Q: The target is a RelE/ParE family toxin from a type II toxin-antitoxin system of Alphaproteobacteria.

Target sequence: MGYRFSEQALNDADALYQSSLDQFGPRAAERYFAFMLNAAQFAADHPLASPERTGSSIPLRVRYFGAHLLVYQTVEGGIVIQRIFHQNQDWFDLL

Starting nanobody, numbered sequentially along its chain: EVQLVESGGGLVQAGGSLRLSCAASGFTVSENNMYWYRQAPGKEREWVAAISSGGSTVYADSVKGRFTISRDNSKNTVYLQMNSLKPEDTAVYYCNVRVPTGLYESREYWGQGTQVTVSS

Predicted starting complex, target first:
Amino acid sequence: MGYRFSEQALNDADALYQSSLDQFGPRAAERYFAFMLNAAQFAADHPLASPERTGSSIPLRVRYFGAHLLVYQTVEGGIVIQRIFHQNQDWFDLL
Amino acid sequence: EVQLVESGGGLVQAGGSLRLSCAASGFTVSENNMYWYRQAPGKEREWVAAISSGGSTVYADSVKGRFTISRDNSKNTVYLQMNSLKPEDTAVYYCNVRVPTGLYESREYWGQGTQVTVSS
């Protein structure tokens, strides 16, 4: 139903917003942040629609948005967003 | 002001097809997740289909393979193509969106609904 961000995911989101602001200005940064939040809400509404990341001992799922992705877990009542990465990062190694 | 207006409902024979439309204003359809729900007489409103802002689609098990959600960004409109209709698809169909209103805030909107009746 709902989503929440881990402390690391909040830091990732803040960094994404600041990077977007610096590169593209406030209007673009706000739109991209809204795009991220829409992706998070969609994942919370349909937690099994995104493919499970194989090779992890914890069942993690990934949902892409633009050039980025959300890493999340399903929990009772919704999901927890654990990290937000750029698709070009070696994000699996950073988990 | 955000508005959602459904249309395209009607009476159809089992096995037939209908296309529902949801004309949206006050926000951009392609930047938001869009949802179809339905409510049959005497039942709770249930989710039918969704299209994410990124274009991914998902469907309830009861409609997979028969229903297709799509959008036309130039008309700011979402569609539900319903094929191989069954009497159990009889319901009022609603369009739904949650629109961001702040950095971590959103507001939910519903249309008034359009009636679909499938006769045997």

A: Every structure here, and every gain, loss or lack of change, is computed rather than measured.

Q: Does N32V make this nanobody a better predicted binder?

A: No, a worse one. N32, in the binder's CDR1, only grazes the target's N38, yet with valine the complex cannot be modelled reliably. So faint a contact does not explain the loss. The starting design remains the template, the best design so far.

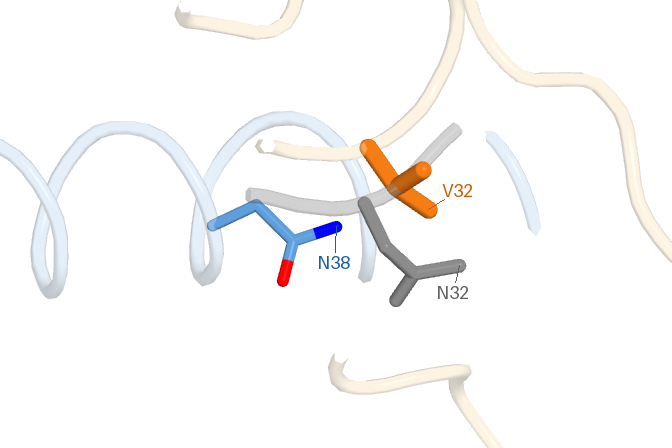
N32V is shown near the target's N38, with the old side chain gray, the new one orange and target residues blue. Throughout, dashed lines are the polar contacts of just the one model drawn; the text counts only contacts that most of the models share.

Q: Identify the impact of N32P+Y35F+P100G on predicted binding strength.

A: It decreases sharply, and no dependable binding arrangement emerges. In the template, the binder's Y35 hydrogen bonds to the target's D45 and rests against D45 and H46, while P100 in CDR3 meets the target's A34. Phenylalanine lacks the bonding hydroxyl, and moving prolines in or out can reshape loops, but the blame cannot be divided.

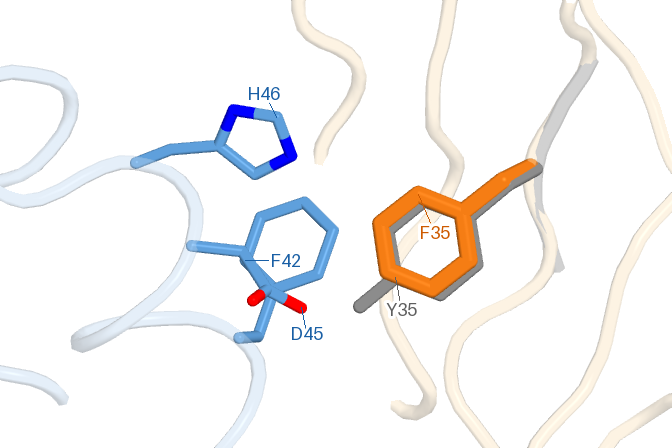
Y35F is laid onto the earlier design's pose beside the target's F42, D45 and H46.

Q: Statement: R98Y would impair predicted recognition of the target. True?

A: True, and severely. R98, in the binder's CDR3, lies along the target's Q41 and forms a salt bridge with D45. Tyrosine has no positive charge to offer that carboxylate, which may be why the variant has no trustworthy placement.

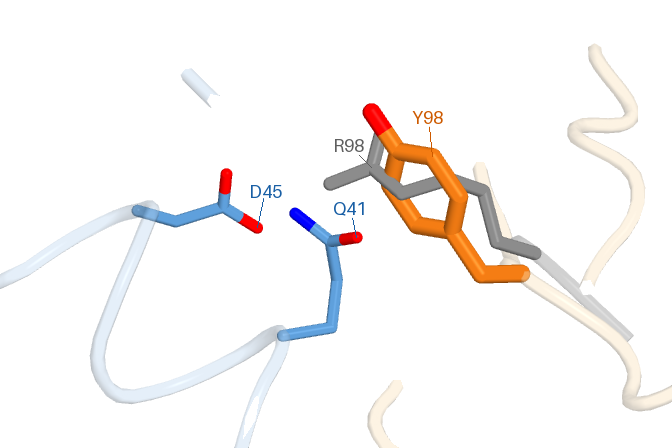
R98Y is shown with the target's Q41 and D45.

Q: Is R98N expected to make a better binder?

A: No, a far worse one, with no reliable model of the complex. Asparagine can donate hydrogen bonds, but it is short and neutral. Polarity alone apparently cannot replace arginine's reach and charge opposite the target's D45.

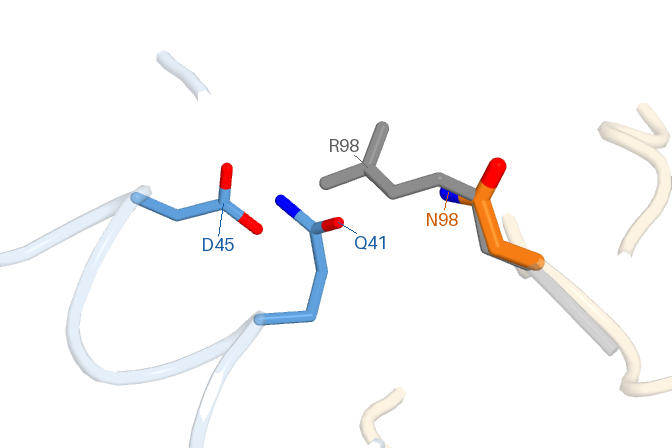
R98N is laid onto the earlier design's pose near the target's Q41 and D45.

Q: What is the impact of R98F on computed binding strength?

A: It drops steeply, and the binder's position becomes uncertain. A phenyl ring might in principle cover the target's Q41, but it can form neither a salt bridge nor a conventional hydrogen bond with D45.

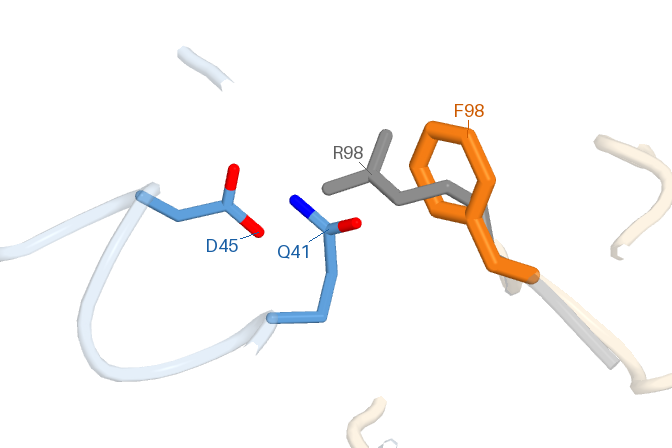
R98F is laid onto the earlier design's pose beside the target's Q41 and D45.

Q: Statement: N33D+S52G+R98S would impair modelled recognition. True?

A: True, greatly, and no credible docking remains. In the template, the binder's N33 hydrogen bonds to the backbone of the target's N38 and sits against N38 and F42. S52, in CDR2, touches F42 and hydrogen bonds to the target's R63. Both side chains change as the R98 charge disappears, so their separate costs are unknown.

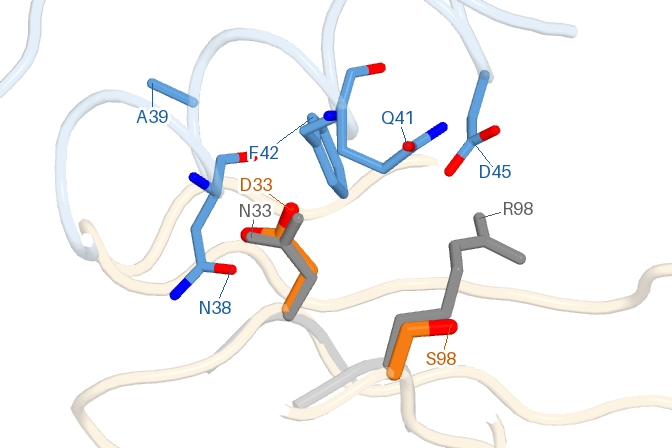
N33D and R98S are laid onto the earlier design's pose among the target's N38, A39, Q41, F42 and D45.

Q: Does S52W improve the binder in the predictions?

A: No, it makes it much worse, with no convincing fit to the target. Serine tucks against the target's F42 while bonding to R63, and a bulky indole probably overcrowds that space.

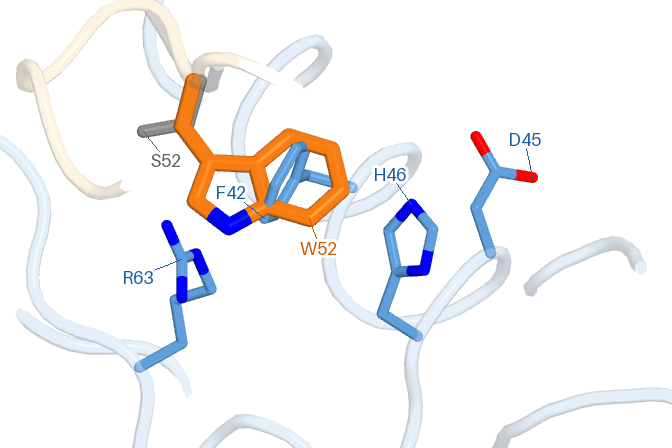
S52W is laid onto the earlier design's pose near the target's F42, D45, H46 and R63.

Q: Identify the effect of R98V on expected binding strength.

A: It falls heavily, again without a dependable complex. Valine is short and nonpolar. Aromatic, polar and aliphatic replacements have all done badly here, which points to what they share: none can pair electrostatically with the target's D45.

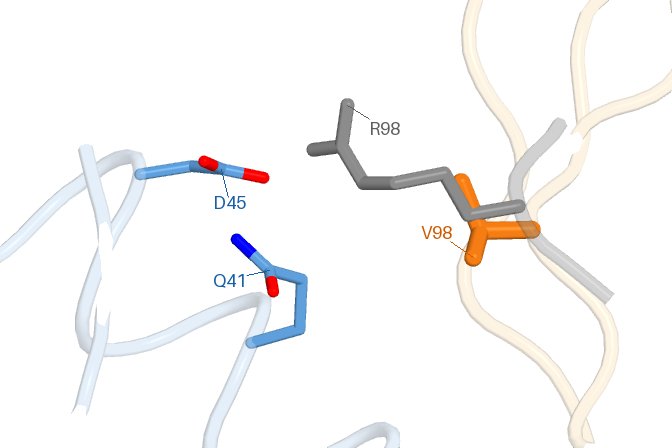
R98V is shown beside the target's Q41 and D45.

Q: Statement: S56E would impair predicted recognition. True?

A: Not true; recognition is predicted to improve. The binder's S56, in CDR2, hydrogen bonds to the target's R63, and glutamate turns that into a salt bridge. S52 loses its own bond to R63, but the charge pairing seems to outweigh this. The S56E variant becomes the template.

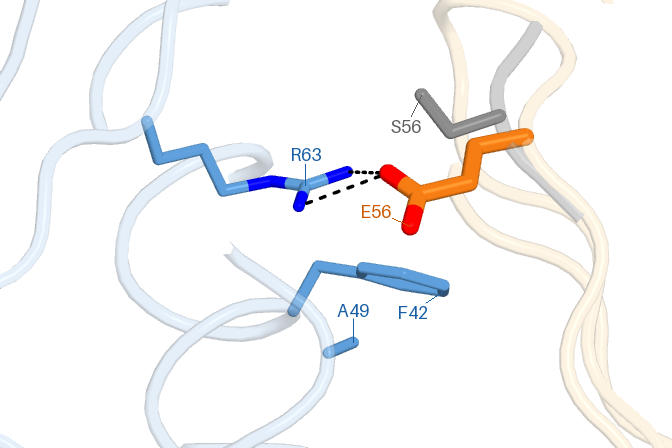
S56E is shown with the target's F42, A49 and R63.

Q: Does N33W+I51V+Y104F give a better modelled binder?

A: No, a far worse one that cannot be placed with confidence. In the template, the binder's N33 bonds to the backbone of the target's N38, I51 just brushes F42, and Y104 in CDR3 nestles among the target's L10, F33 and L37. Tryptophan is the most drastic change, but this variant cannot single it out.

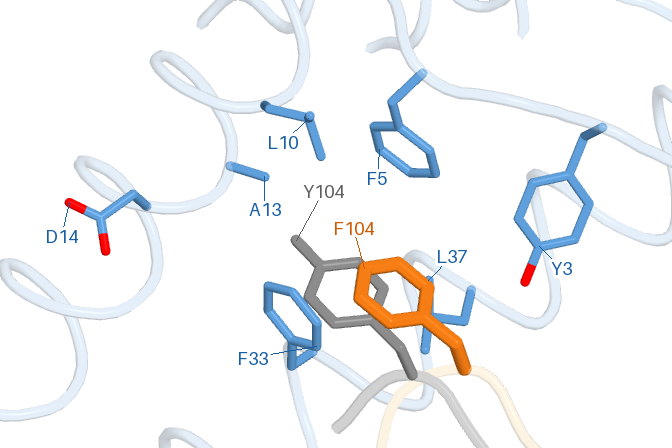
Y104F is shown among the target's Y3, F5, L10, A13, D14, F33 and L37.

Q: How does S52V+S53Q+L103M affect predicted binding strength?

A: It is essentially unaffected. The binder's V52 keeps serine's contact with the target's F42, and Q53 keeps the contact with F35 while adding a hydrogen bond to N38. M103 still meets the target's F33 but, unlike leucine, misses Y17. The binder's N33 and A50 also lose close contact with F42, as does Y35 with D45. Gains and losses may cancel, and the template is unchanged.

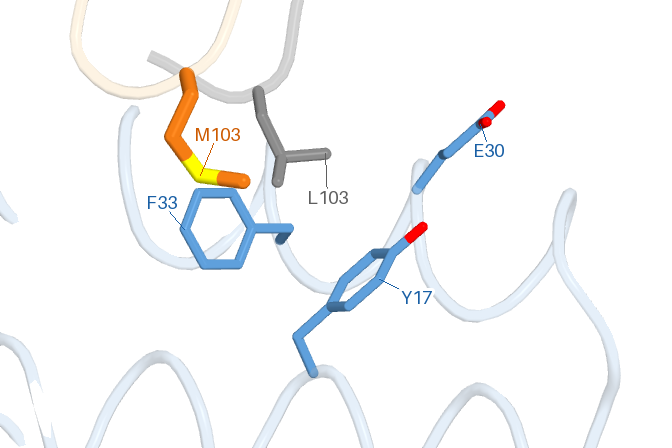
L103M is shown near the target's Y17, E30 and F33.

Q: Statement: Y35W would impair computed recognition. True?

A: Not true; the predicted recognition improves greatly. Tyrosine lies against the target's D45 and hydrogen bonds to it. Tryptophan still lies against D45 but bonds to the target's H46 instead, and the binder's P100 gains contact with L37. A broader ring that retains a hydrogen bond donor seems to suit this spot. Y35W joins S56E in the template.

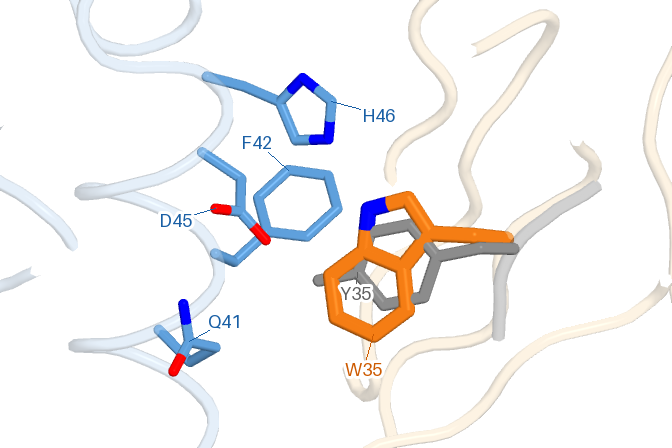
Y35W is shown with the target's Q41, F42, D45 and H46.

Q: Is N33W by itself predicted to make a better binder?

A: No, a much worse one, lacking any reliable placement. Asparagine fits against the target's N38 and F42 and bonds to the N38 backbone, where tryptophan is probably too large. This substitution could have been enough to spoil N33W+I51V+Y104F.

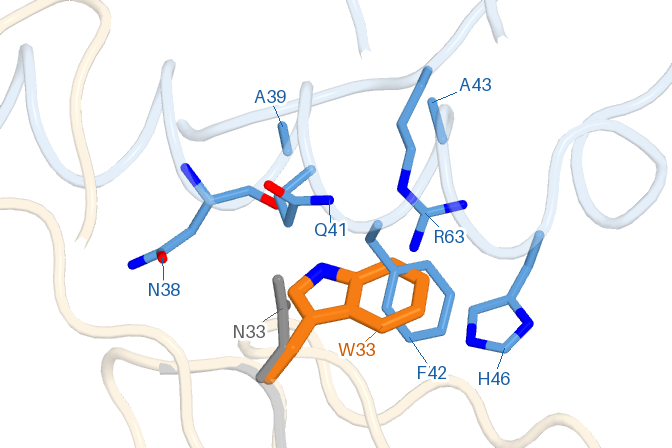
N33W is laid onto the earlier design's pose among the target's N38, A39, Q41, F42, A43, H46 and R63.

Q: Identify the impact of Y104F alone on modelled binding strength.

A: It stays about the same. In the current template the binder's Y104 touches the target's F5, L10 and F33, whereas phenylalanine settles against Y3 and F5. The binder's N32 also loses a hydrogen bond it has here to the target's N38. The hydroxyl looks dispensable and the ring able to shift, but the template keeps tyrosine.

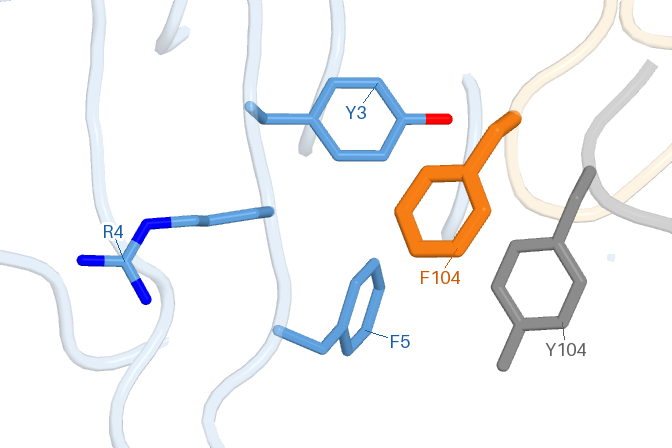
Y104F is shown near the target's Y3, R4 and F5, with the old binder laid onto the new pose.

Q: Statement: R98N would impair predicted recognition on the current template. True?

A: True, though less drastically than on the starting design. Asparagine maintains contact with the target's Q41 but gives up the salt bridge to D45. The binder's W35 and E56 may now hold the complex together well enough to soften that loss. Arginine stays.

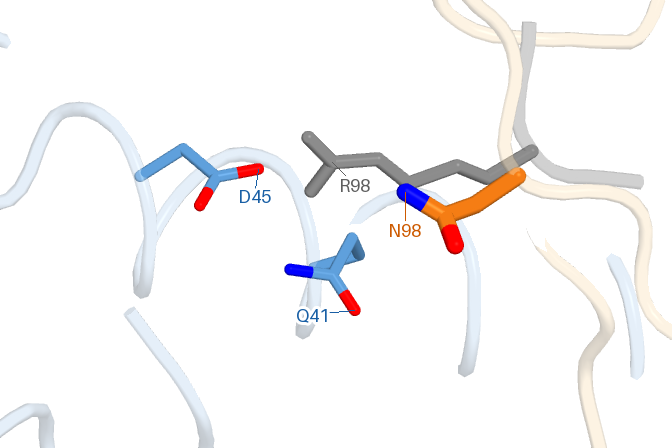
R98N is shown beside the target's Q41 and D45.

Q: Does S53P make a better binder in the predictions?

A: Yes, it does. The binder's S53 only skims the target's N38, while proline rests against the aromatic ring of F35 and may stiffen CDR2. The binder's N33 gains hydrogen bonds to N38 and W35 gains contact with the target's Q41, although P100 loses touch with N38. S53P enters the template.

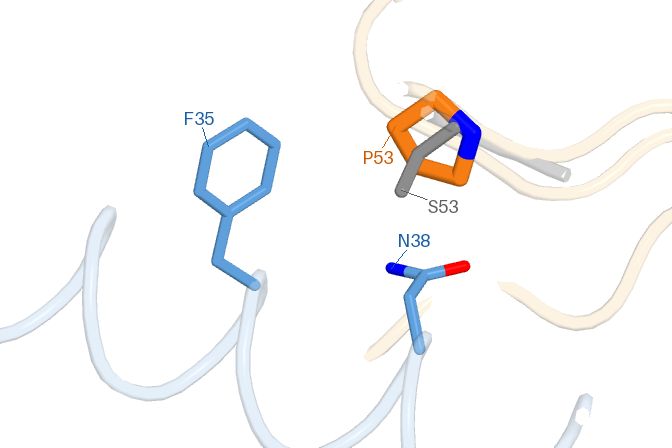
S53P is shown with the target's F35 and N38.

Q: What does E31R+S52N+V99I do to expected binding strength?

A: It increases it. The binder's E31 forms a salt bridge with the target's R31; the new arginine instead lies against that like-charged residue and has a backbone hydrogen bond to the target's N38. N52 preserves the contact with F42, and position 99 makes no consistent target contact either way.

Elsewhere, the binder's N33 and the backbone of R98 gain hydrogen bonds to the target's Q41, though R98 no longer lies closely along it. P100 trades the target's A34 for N38, and N32 loses its bond to N38. This rearrangement may compensate for the lost salt bridge, but no single substitution can be credited. All three enter the template.

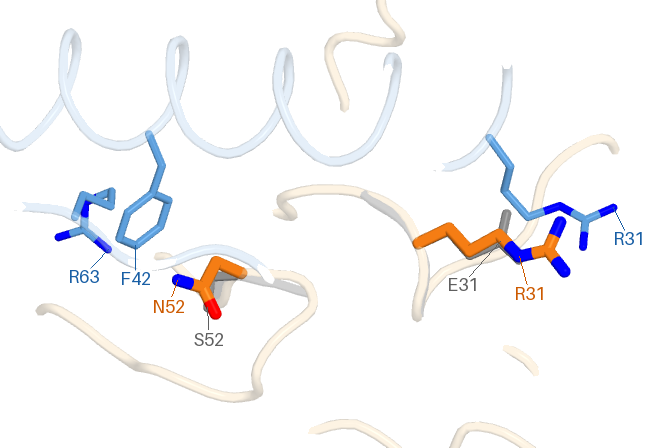
E31R and S52N are shown with the target's R31, F42 and R63.

Q: Statement: S106A would impair modelled recognition. True?

A: Not true; predicted recognition stays about level. Serine and alanine at this CDR3 position both make only glancing contact with the target's Q41, so the hydroxyl probably contributes little. The template keeps serine.

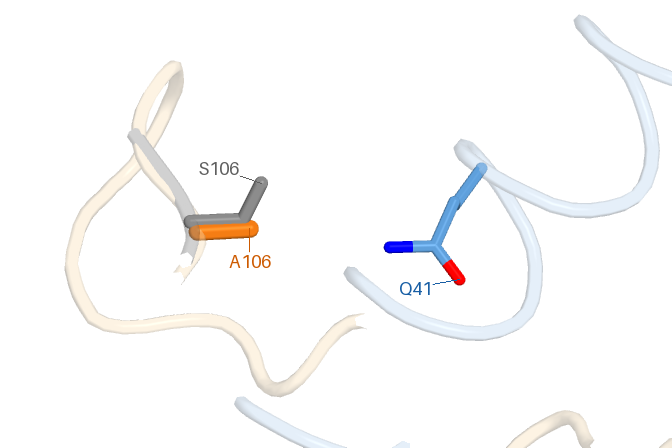
S106A is shown near the target's Q41.

Q: Which design is best overall?

A: The template carrying E31R+Y35W+S52N+S53P+S56E+V99I. It is predicted to bind far better than the starting nanobody, with a confidently modelled interface.

Its sequence is: EVQLVESGGGLVQAGGSLRLSCAASGFTVSRNNMWWYRQAPGKEREWVAAINPGGETVYADSVKGRFTISRDNSKNTVYLQMNSLKPEDTAVYYCNVRIPTGLYESREYWGQGTQVTVSS

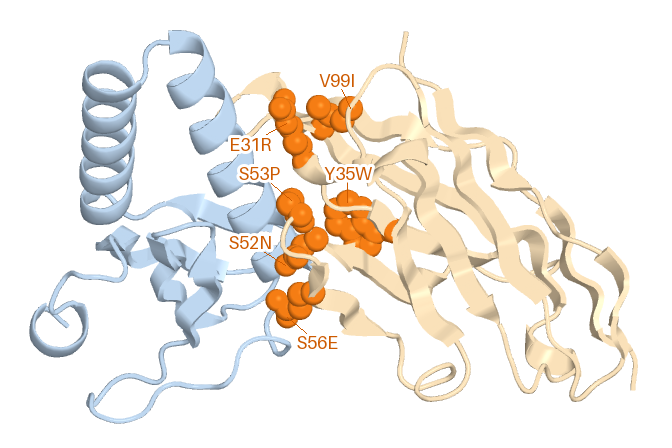
The whole final complex shows the target in pale blue, the binder in pale orange and the side chains that differ from the start as orange spheres.

Q: What does this target want from a binder?

A: The predictions favor a close fit along the target's helix from F33 to D45 and the adjoining H46, with complementary charges at two sites: binder R98 opposite the target's D45, and binder E56 opposite R63. The largest single gain comes from tryptophan at binder position 35, which ends up against the target's Q41 and bonded to H46.

They also favor a compact, polar N33 bonding to the target's N38 and Q41, and proline at 53 against F35. The binder's W47, A50 and V58 cover the target's F42 and H46 region, and position 52 appears to accept modest side chains such as serine, valine or asparagine. In CDR3, P100 meets the target's L37 and N38, L103 meets F5 and F33, and an aromatic ring at 104 lies along the strand from Y3 to F5. The hydroxyls at 104 and 106 seem optional, as does a salt bridge to the target's R31.

The predictions argue against neutral replacements for the binder's R98, tryptophan at 33 or 52, and valine at 32, despite that position's light contact with the target.